A lysine on a β-strand gives this site its character: it offers a positive charge to pair with, and a long carbon chain to lie against. The target is a PadR family transcriptional regulator from Actinoplanes rishiriensis, possibly a single domain of it. The binder is an antibody Fv, with a heavy and a light chain. Every structure and every binding outcome described here is computed, and none has been tested in the laboratory.

Target sequence: MQRVDTTQLLKGVLDLAVLAVLRDEDGYGYDILRRLRAAGLDDVGDASVYGTLRRLFNAGFLNTYVVPSDEGPHRKYYALNAAGRAELQRSGKIWQGFASIMEDLLRDRGAA
Starting binder, the first baseline: VH: QVQLQQSDAELVKPGASVKISCKASGYIPPDDDIHWVKQKPEQGLEWIGYINLYDGFSKYNEKFKGKATLTADKSSSTAYMQLNSLTSEDSAVYFCKMEIIFYWGQGTTLTVSS VL: DIVMTQSQKFMSTSLGNRVSVTCKASQNIEKYLAWFQQKPGQSPKTLIYSATKRFSGVPDRFTGSGSGTDFTLTINNVQSEDLAEYFCQQNFNIPMTFGGGTKLEIK

Computed backbone of the complex, before any changes:
């Protein structure tokens, strides 16, 4: 089993995962989905990614632009704006703290 | 090739309601939104709001909350805008447009006359 | 709301000339600016998106420039079919807002 089934965990963190992907490079919906799956989030679907993008856009964290294509569909690209970068940093720190707490709790701690 | 076909011109009385349709033909990306724009003669354009055909999510210009209601029928690829409590200030040409594909509908002229 | 200002309501020129239509945003909107052309009795058509990029099928005599708050649509070698009204629009923040328009007349 090379990939982790993260379906239940993903429900809590998809916003952060999408922000992290967009920090590296602007992307359109399918591209973002592909990058999430390449990172190991195999259970993420189209509806979840598009719903997340709408939520983040409406929260003021993203801007969009369209890249026309002569041969295929036009693509709506999503980009982190300054507020989105700040939110990624804020939410990322919260996640890192939470992850550290969970690692400590899941470690079999003997008496100190 | 996407085309947007709007319903015919309307002549209505003050206080009535009207429902303008915008039918899309062709492929529509799932995150493409249908925007509605008002244009009065010799005046600028005003953005009313948008709706997504696939999930029905809509967002409004605060100025038009209560005046306009956006709905969508995914099975017919049709967006609708209902305008309520009409006054002469609502007389205008109303356009629908696709965000991603850059196409505008032909416009629907609304005349509110007592 | 972000106010988009087109200070010139009317412009007059001759065939073959260069004209520049300006648009100013009340705050920094980065590159999130589009230009539209509307001929009498017709719906608007997109000319420029992302401030500088031409939409498919738009002649290369149309160019967009600027970023931040000051934007320009330049029409080189003006043709008779360029008789129209030109609008800018920002899509940086909701509500999306339009400039008041600039009517181009050709003598």

Residues are numbered sequentially along each chain. The lysine is the target's Lys76. In the starting model, heavy Asp33 and Glu99 form salt bridges with it, while heavy Ile100 rests against its side chain. Nearby lie the target's Val66 and His74, with Arg54 and Phe57 on a neighbouring helix. Light-chain residues cover Asn63, Thr64 and Pro68.

Q: The first design carries the mutations heavy D55N + light F92Y. Asp55, in CDR-H2, forms a salt bridge with the target's Arg54. Phe92, in CDR-L3, lies against Asn63 and hydrogen-bonds to it through its own backbone. Does the pair leave the predicted affinity intact?
A: Yes, affinity is expected to stay about the same, so the baseline stands. Asn55 has no lasting contact, but heavy Tyr50 now rests against Arg54. Tyr92 keeps both of Phe92's contacts, probably because it is also aromatic.

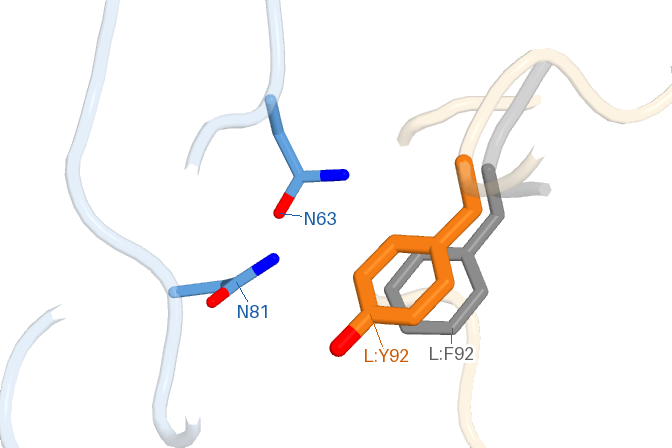
Close-up of light F92Y, with the old side chain gray, the new one orange and the target's Asn63 and Asn81 blue. Each close-up shows one of several predicted models, with close polar atoms joined by dashes; only those that persist from model to model count as bonds in the text.

Q: Heavy I100L + F102M changes two neighbours in CDR-H3. Ile100 touches the target's Val66, His74 and Lys76; Phe102 touches Val66. Could this weaken the interaction with the target?
A: Yes, the prediction is weaker binding, and the baseline is kept. The model doesn't place this variant reliably, so there are no new contacts to explain the loss. Both replacements are nonpolar, so polarity alone doesn't account for it either.

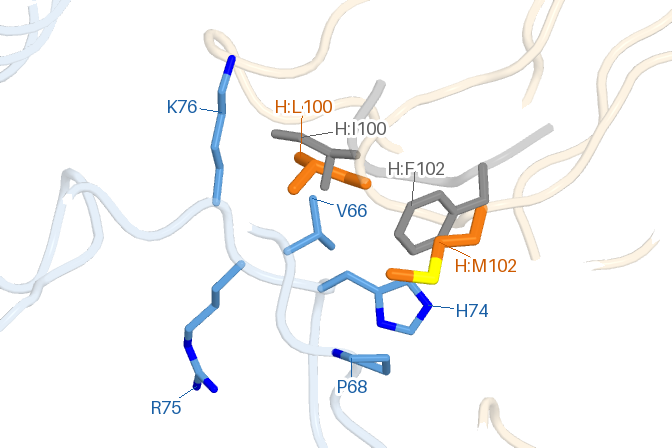
Close-up of heavy I100L and F102M beside the target's Val66, Pro68, His74, Arg75 and Lys76.

Q: The next design combines heavy I100T + light F92L + light I94F. Ile100 and Phe92 have the contacts already described, and light Ile94, in CDR-L3, only grazes the target's Phe57. Would this variant outcompete the baseline for the target?
A: No, it would plausibly lose, so the baseline remains. Its modelled placement is too uncertain to read contacts from. Threonine is more polar than isoleucine and may suit Val66 less well, but the three mutations can't be separated.

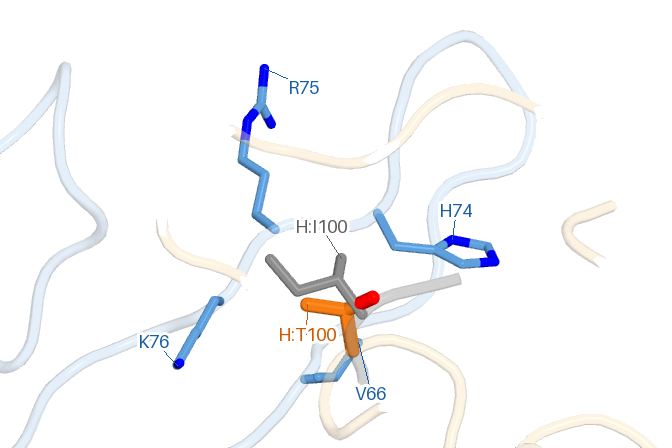
Close-up of heavy I100T beside the target's Val66, His74, Arg75 and Lys76.

Q: Heavy F57L + light F92S removes an aromatic ring from each chain. Phe57, in CDR-H2, lies against the target's Arg54 and Asn58; Phe92 covers Asn63. Is complex formation favoured or disfavoured?
A: Disfavoured, according to the prediction, and the baseline doesn't change. Again the model settles on no trustworthy arrangement. Losing two broad, flat side chains is a plausible cause, though the design doesn't show which one matters more.

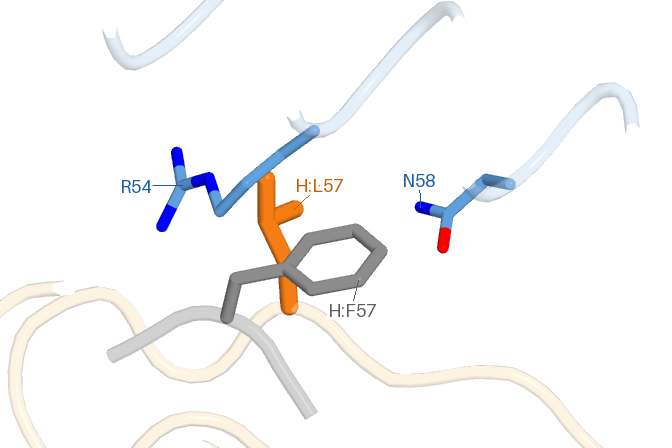
Close-up of heavy F57L beside the target's Arg54 and Asn58.

Q: Light Y49M is a lone mutation at a framework position, where Tyr49 rests against the target's Pro68. What consequence does it have for binding?
A: Binding is predicted to become stronger, and Met49 joins the baseline. It reaches Val66 as well as Pro68, and heavy Lys59 gains a hydrogen bond to the backbone of Asn58. Some heavy-chain packing is lost: Asp31 on Lys76, Phe57 on Arg54 and Ile100 on Val66. The likely benefit is a flexible, nonpolar side chain against a nonpolar patch.

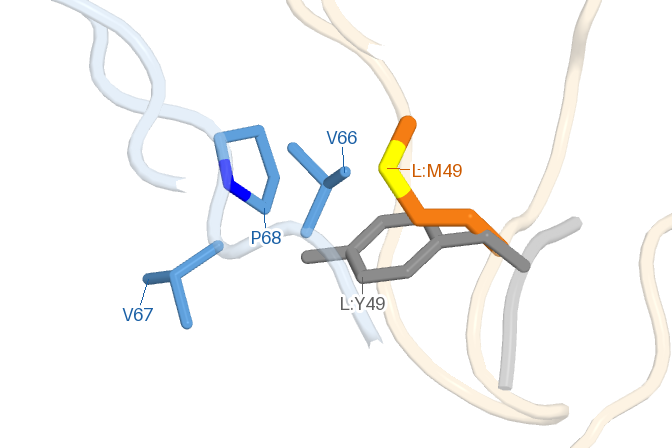
Close-up of light Y49M beside the target's Val66, Val67 and Pro68.

Q: Heavy P30A trims a CDR-H1 residue that rests against the target's Tyr50. Does it hurt the binder's binding?
A: No, predicted binding is essentially unchanged, and the baseline keeps Pro30. Ala30 makes no lasting contact with the target. Since this mutation stands alone, the contact between Pro30 and Tyr50 appears to contribute little.

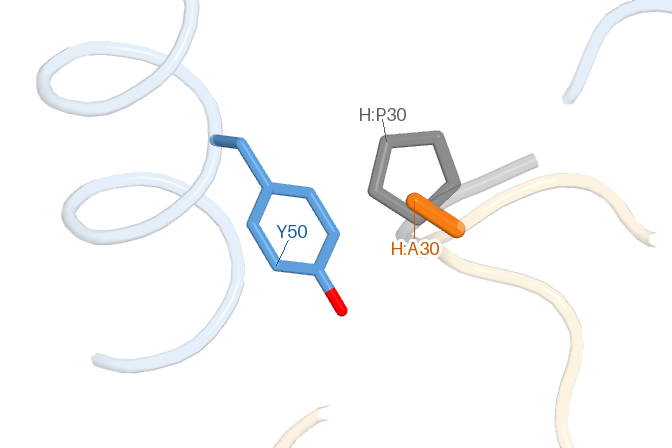
Close-up of heavy P30A beside the target's Tyr50.

Q: Light S50D + K53R alters CDR-L2. Ser50 sits at the edge of the target's Tyr65 and Val66 with only slight contact, and Lys53 lies against Pro68. Does the pair leave the predicted affinity intact?
A: No, affinity is expected to drop sharply, and the baseline is retained. The modelled pose can't be relied on, so the contacts offer no explanation. Asp50 would bring a negative charge close to nonpolar Val66, which may be part of the problem, but Arg53 could also contribute.

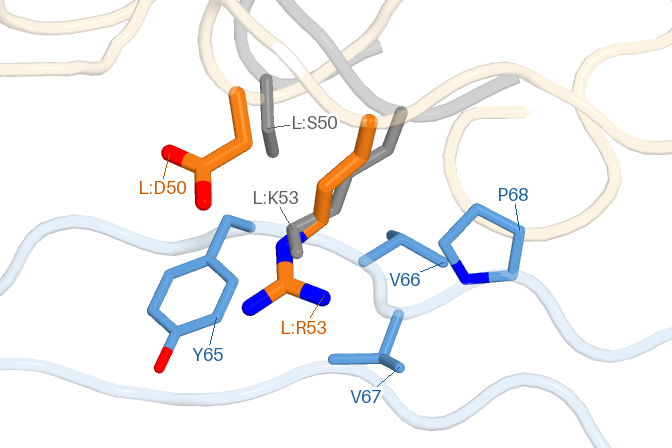
Close-up of light K53R and S50D beside the target's Tyr65, Val66, Val67 and Pro68.

Q: Heavy F102L + light I94Y makes one CDR-H3 residue smaller and one CDR-L3 residue aromatic. Phe102 lies against the target's Val66, while Ile94 has no lasting contact in the current baseline. Could this weaken the interaction?
A: Unlikely; the prediction is that it strengthens it, and both mutations enter the baseline. Leu102 only skims Val66, but Tyr94 settles against Phe57. Heavy Tyr50 gains a hydrogen bond to Arg54, and heavy Asp31 and Phe57 regain packing on Lys76 and Arg54. The Lys59 hydrogen bond disappears. Contact between aromatic Tyr94 and Phe57 probably helps, though the pair is not separated.

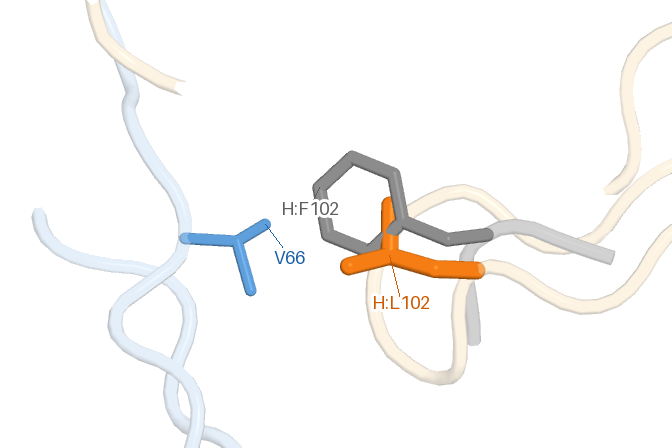
Close-up of heavy F102L beside the target's Val66.

Q: Heavy Y50R + light Y32N + light F92L touches three contact residues. Heavy Tyr50 hydrogen-bonds to the target's Arg54, light Tyr32 lies across Asn63, Thr64 and Tyr65, and light Phe92 makes a backbone hydrogen bond to Asn63. Would this variant outcompete the baseline?
A: No, it would plausibly lose, and the baseline holds. Heavy Arg50 touches Phe57 but sits close to Arg54, and two positive charges repel. Asn32 and Leu92 have no lasting contacts. The charge clash is a likely contributor, not a proven sole cause.

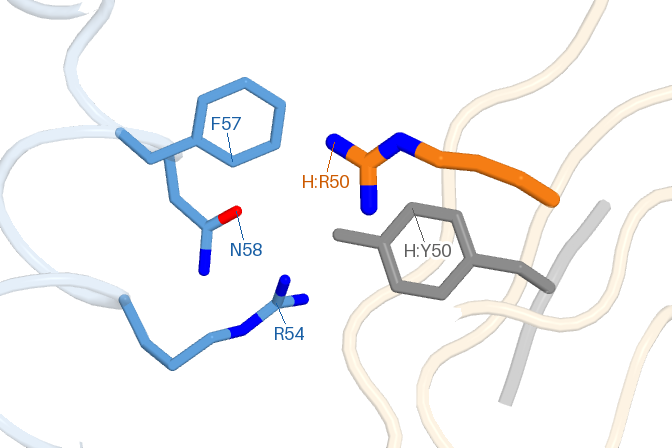
Close-up of heavy Y50R beside the target's Arg54, Phe57 and Asn58.

Q: Heavy D31V + Y50L + I101Y spans all three heavy-chain loops. Asp31 rests against the target's Tyr50 and Lys76, hydrogen-bonds to Tyr78 and makes a backbone hydrogen bond to Lys76. Heavy Tyr50 hydrogen-bonds to Arg54, and Ile101 just reaches His74. Is complex formation favoured or disfavoured?
A: Disfavoured, by prediction, so the baseline stays put. Val31 keeps only the contact with the target's Tyr50, and heavy Leu50 has none that lasts. Tyr101 does lie against His74, and Lys59 hydrogen-bonds to Asn58. The new nonpolar side chains can't replace the lost side-chain hydrogen bonds, which probably outweighs these gains.

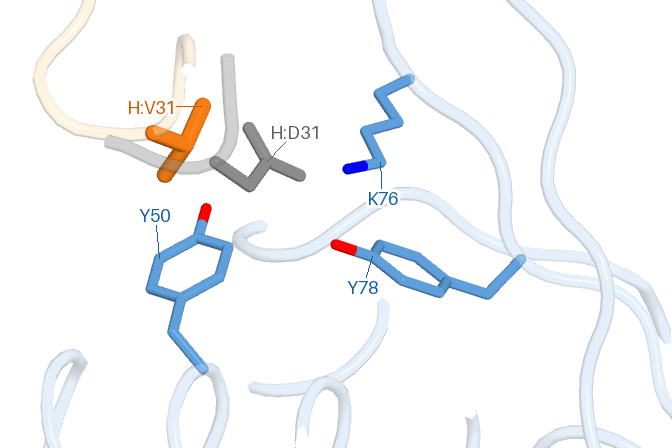
Close-up of heavy D31V beside the target's Tyr50, Lys76 and Tyr78.

Q: Heavy E99L + light N91V + light N93R replaces a charge in CDR-H3 and two polar residues in CDR-L3. Glu99 pairs with the target's Lys76, Asn91 lightly touches Asn63 and Thr64, and Asn93 has no lasting contact. What consequence does this have for binding?
A: Binding is predicted to become stronger, and all three mutations are carried forward. The pose shifts. Leu99 lies against Val66 and Lys76, while Arg93 contacts Gly60 and hydrogen-bonds to its backbone. Light Phe92 and Met96 gain contacts with Asn63 and Phe57, but heavy Asp33 and Tyr50 lose their polar links to Arg54. Leucine probably suits Val66 better than a charged residue does, though its share of the gain is unknown.

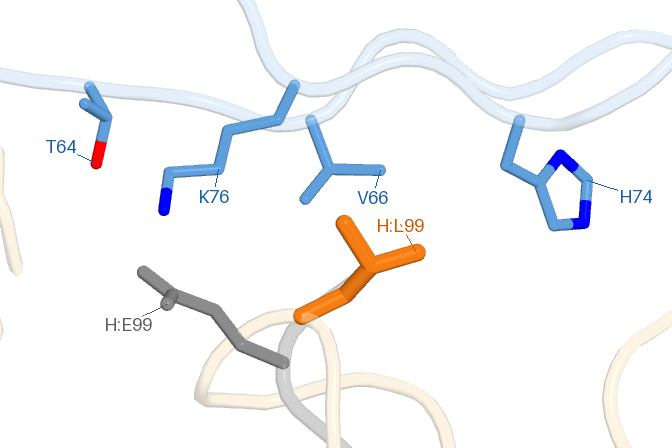
Close-up of heavy E99L beside the target's Thr64, Val66, His74 and Lys76.

Q: Heavy F57Y + I100L revisits two positions. Phe57 rests against the target's Arg54, and Ile100 has no lasting contact in the shifted pose. Does the pair hurt the binder's binding?
A: No, it is predicted to help, and both mutations join the baseline. Tyr57 keeps the Arg54 contact, Leu100 now lies against Thr64 and Val66, and Leu99 also reaches His74. The added nonpolar contact from Leu100 is a reasonable explanation, but Tyr57 may contribute too.

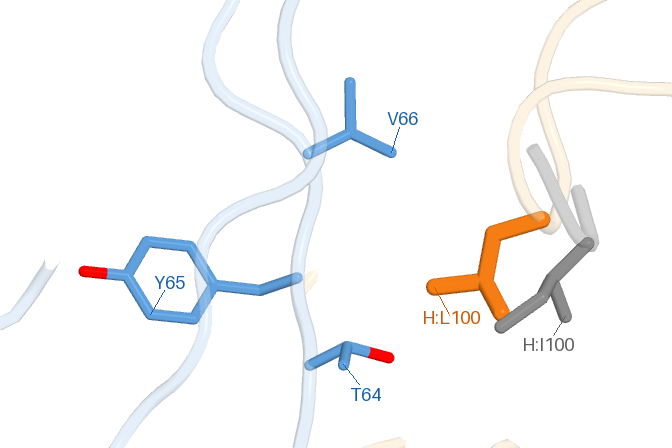
Close-up of heavy I100L beside the target's Thr64, Tyr65 and Val66.

Q: Heavy Y54F + light M96F introduces two phenylalanines. Heavy Tyr54 has no lasting contact, and light Met96 lies against the target's Phe57. Does the pair leave the predicted affinity intact?
A: Yes, affinity is expected to hold at about the same level, so the baseline is unchanged. Phe54 still makes no lasting contact, and Phe96 still covers Phe57. Both side chains at position 96 are nonpolar, which may be why the swap is tolerated.

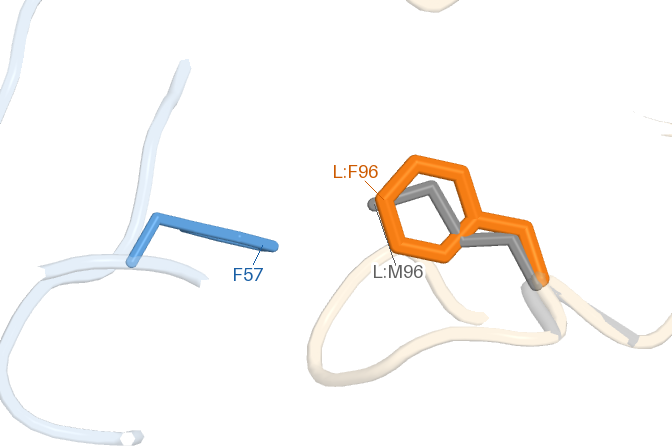
Close-up of light M96F beside the target's Phe57.

Q: Heavy L99E + heavy L102M + light V91N restores the starting residues at 99 and 91. Leu99 lies against the target's Val66, His74 and Lys76, Leu102 against His74, and Val91 grazes Phe57. Could this weaken the interaction?
A: Yes, it likely weakens it greatly, and the baseline survives. Glu99 regains its salt bridge with Lys76 and hydrogen-bonds to Thr64, but loses the contacts with Val66 and His74. Met102 has no lasting contact, and light Tyr32 lets go of Thr64. Lost nonpolar packing probably costs more than the salt bridge returns, though three mutations share the result.

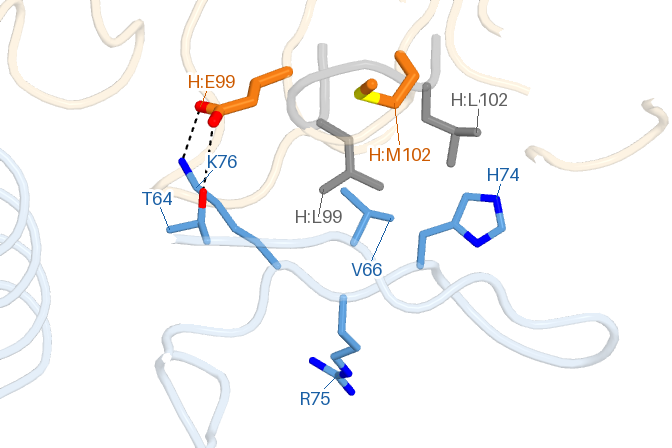
Close-up of heavy L99E and L102M beside the target's Thr64, Val66, His74, Arg75 and Lys76.

Q: Heavy L99W + Y103T places a large aromatic residue where Leu99 covers the target's Val66, His74 and Lys76. Tyr103 only brushes His74. Would this variant outcompete the baseline?
A: No, it would plausibly lose by a wide margin, and the baseline is untouched. Trp99 touches Lys76 and hydrogen-bonds to Thr64 but gives up Val66 and His74. Leu100 picks up His74, while light Met49 loses Pro68. Tryptophan may simply be too bulky here, although Thr103 could share the blame.

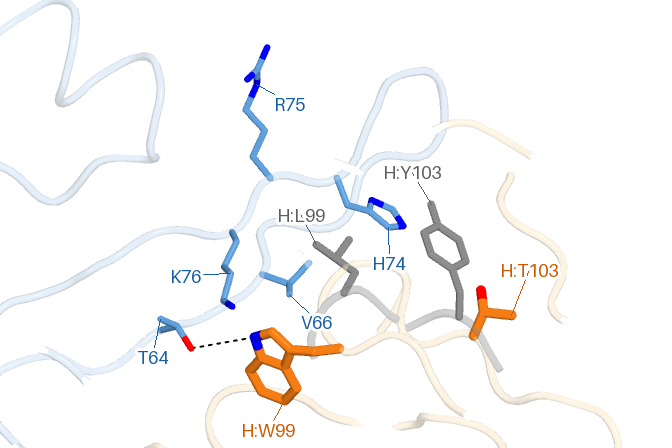
Close-up of heavy L99W and Y103T beside the target's Thr64, Val66, His74, Arg75 and Lys76.

Q: Heavy I101V shortens a CDR-H3 side chain that only lightly touches the target's Val66. Is complex formation favoured or disfavoured?
A: Neither; formation is predicted to be essentially unaffected, and the baseline keeps Ile101. Val101 has no lasting contact, which fits a position that contributed little to begin with.

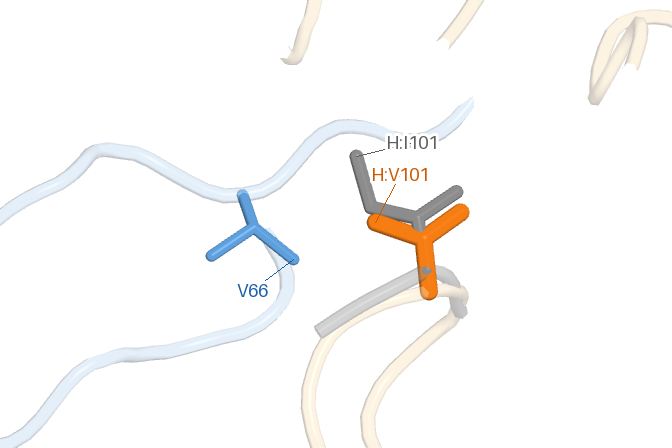
Close-up of heavy I101V beside the target's Val66.

The overall best is therefore the design that took up heavy F57Y + I100L. It also carries heavy E99L + F102L and light Y49M + N91V + N93R + I94Y, and its predicted binding is far stronger than the starting binder's.

Final sequence: VH: QVQLQQSDAELVKPGASVKISCKASGYIPPDDDIHWVKQKPEQGLEWIGYINLYDGYSKYNEKFKGKATLTADKSSSTAYMQLNSLTSEDSAVYFCKMLLILYWGQGTTLTVSS VL: DIVMTQSQKFMSTSLGNRVSVTCKASQNIEKYLAWFQQKPGQSPKTLIMSATKRFSGVPDRFTGSGSGTDFTLTINNVQSEDLAEYFCQQVFRYPMTFGGGTKLEIK

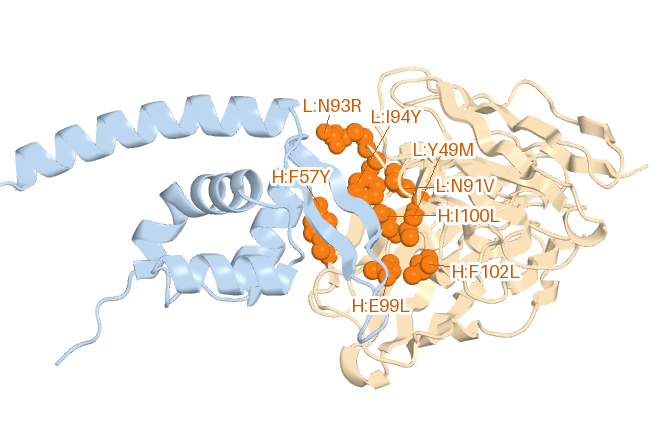
The whole final complex, with the target pale blue, the binder pale orange and the side chains that differ from the start shown as orange spheres.

Q: What does this target want from a binder?
A: The predictions favour a nonpolar centre with polar contacts around it. Heavy 99 and 100 do best as leucines against Val66 and its neighbours, although Leu100 also appears in a losing pair. At 99, glutamate and tryptophan both belong to much weaker designs. Leucine is accepted at heavy 102, while methionine there appears only in losing combinations. Light Met49 has the clearest support, because it was tested alone.

Around that centre, aromatic residues suit heavy 57 and light 32, 92 and 94, facing Arg54, the Asn63 strand and Phe57. Light Arg93 adds a hydrogen bond to Gly60. Heavy Asp31 and Asp33 are worth keeping for Tyr78 and Lys76, though Asp33 was never varied. Heavy Asp55 pairs with Arg54 but seems replaceable.

It seems wise to avoid a positive charge at heavy 50, near Arg54, and the S50D + K53R pair in the light chain. Heavy 30 and 101 tolerate small trims, so they offer little to gain or lose. Where mutations were tested together, these preferences remain tentative.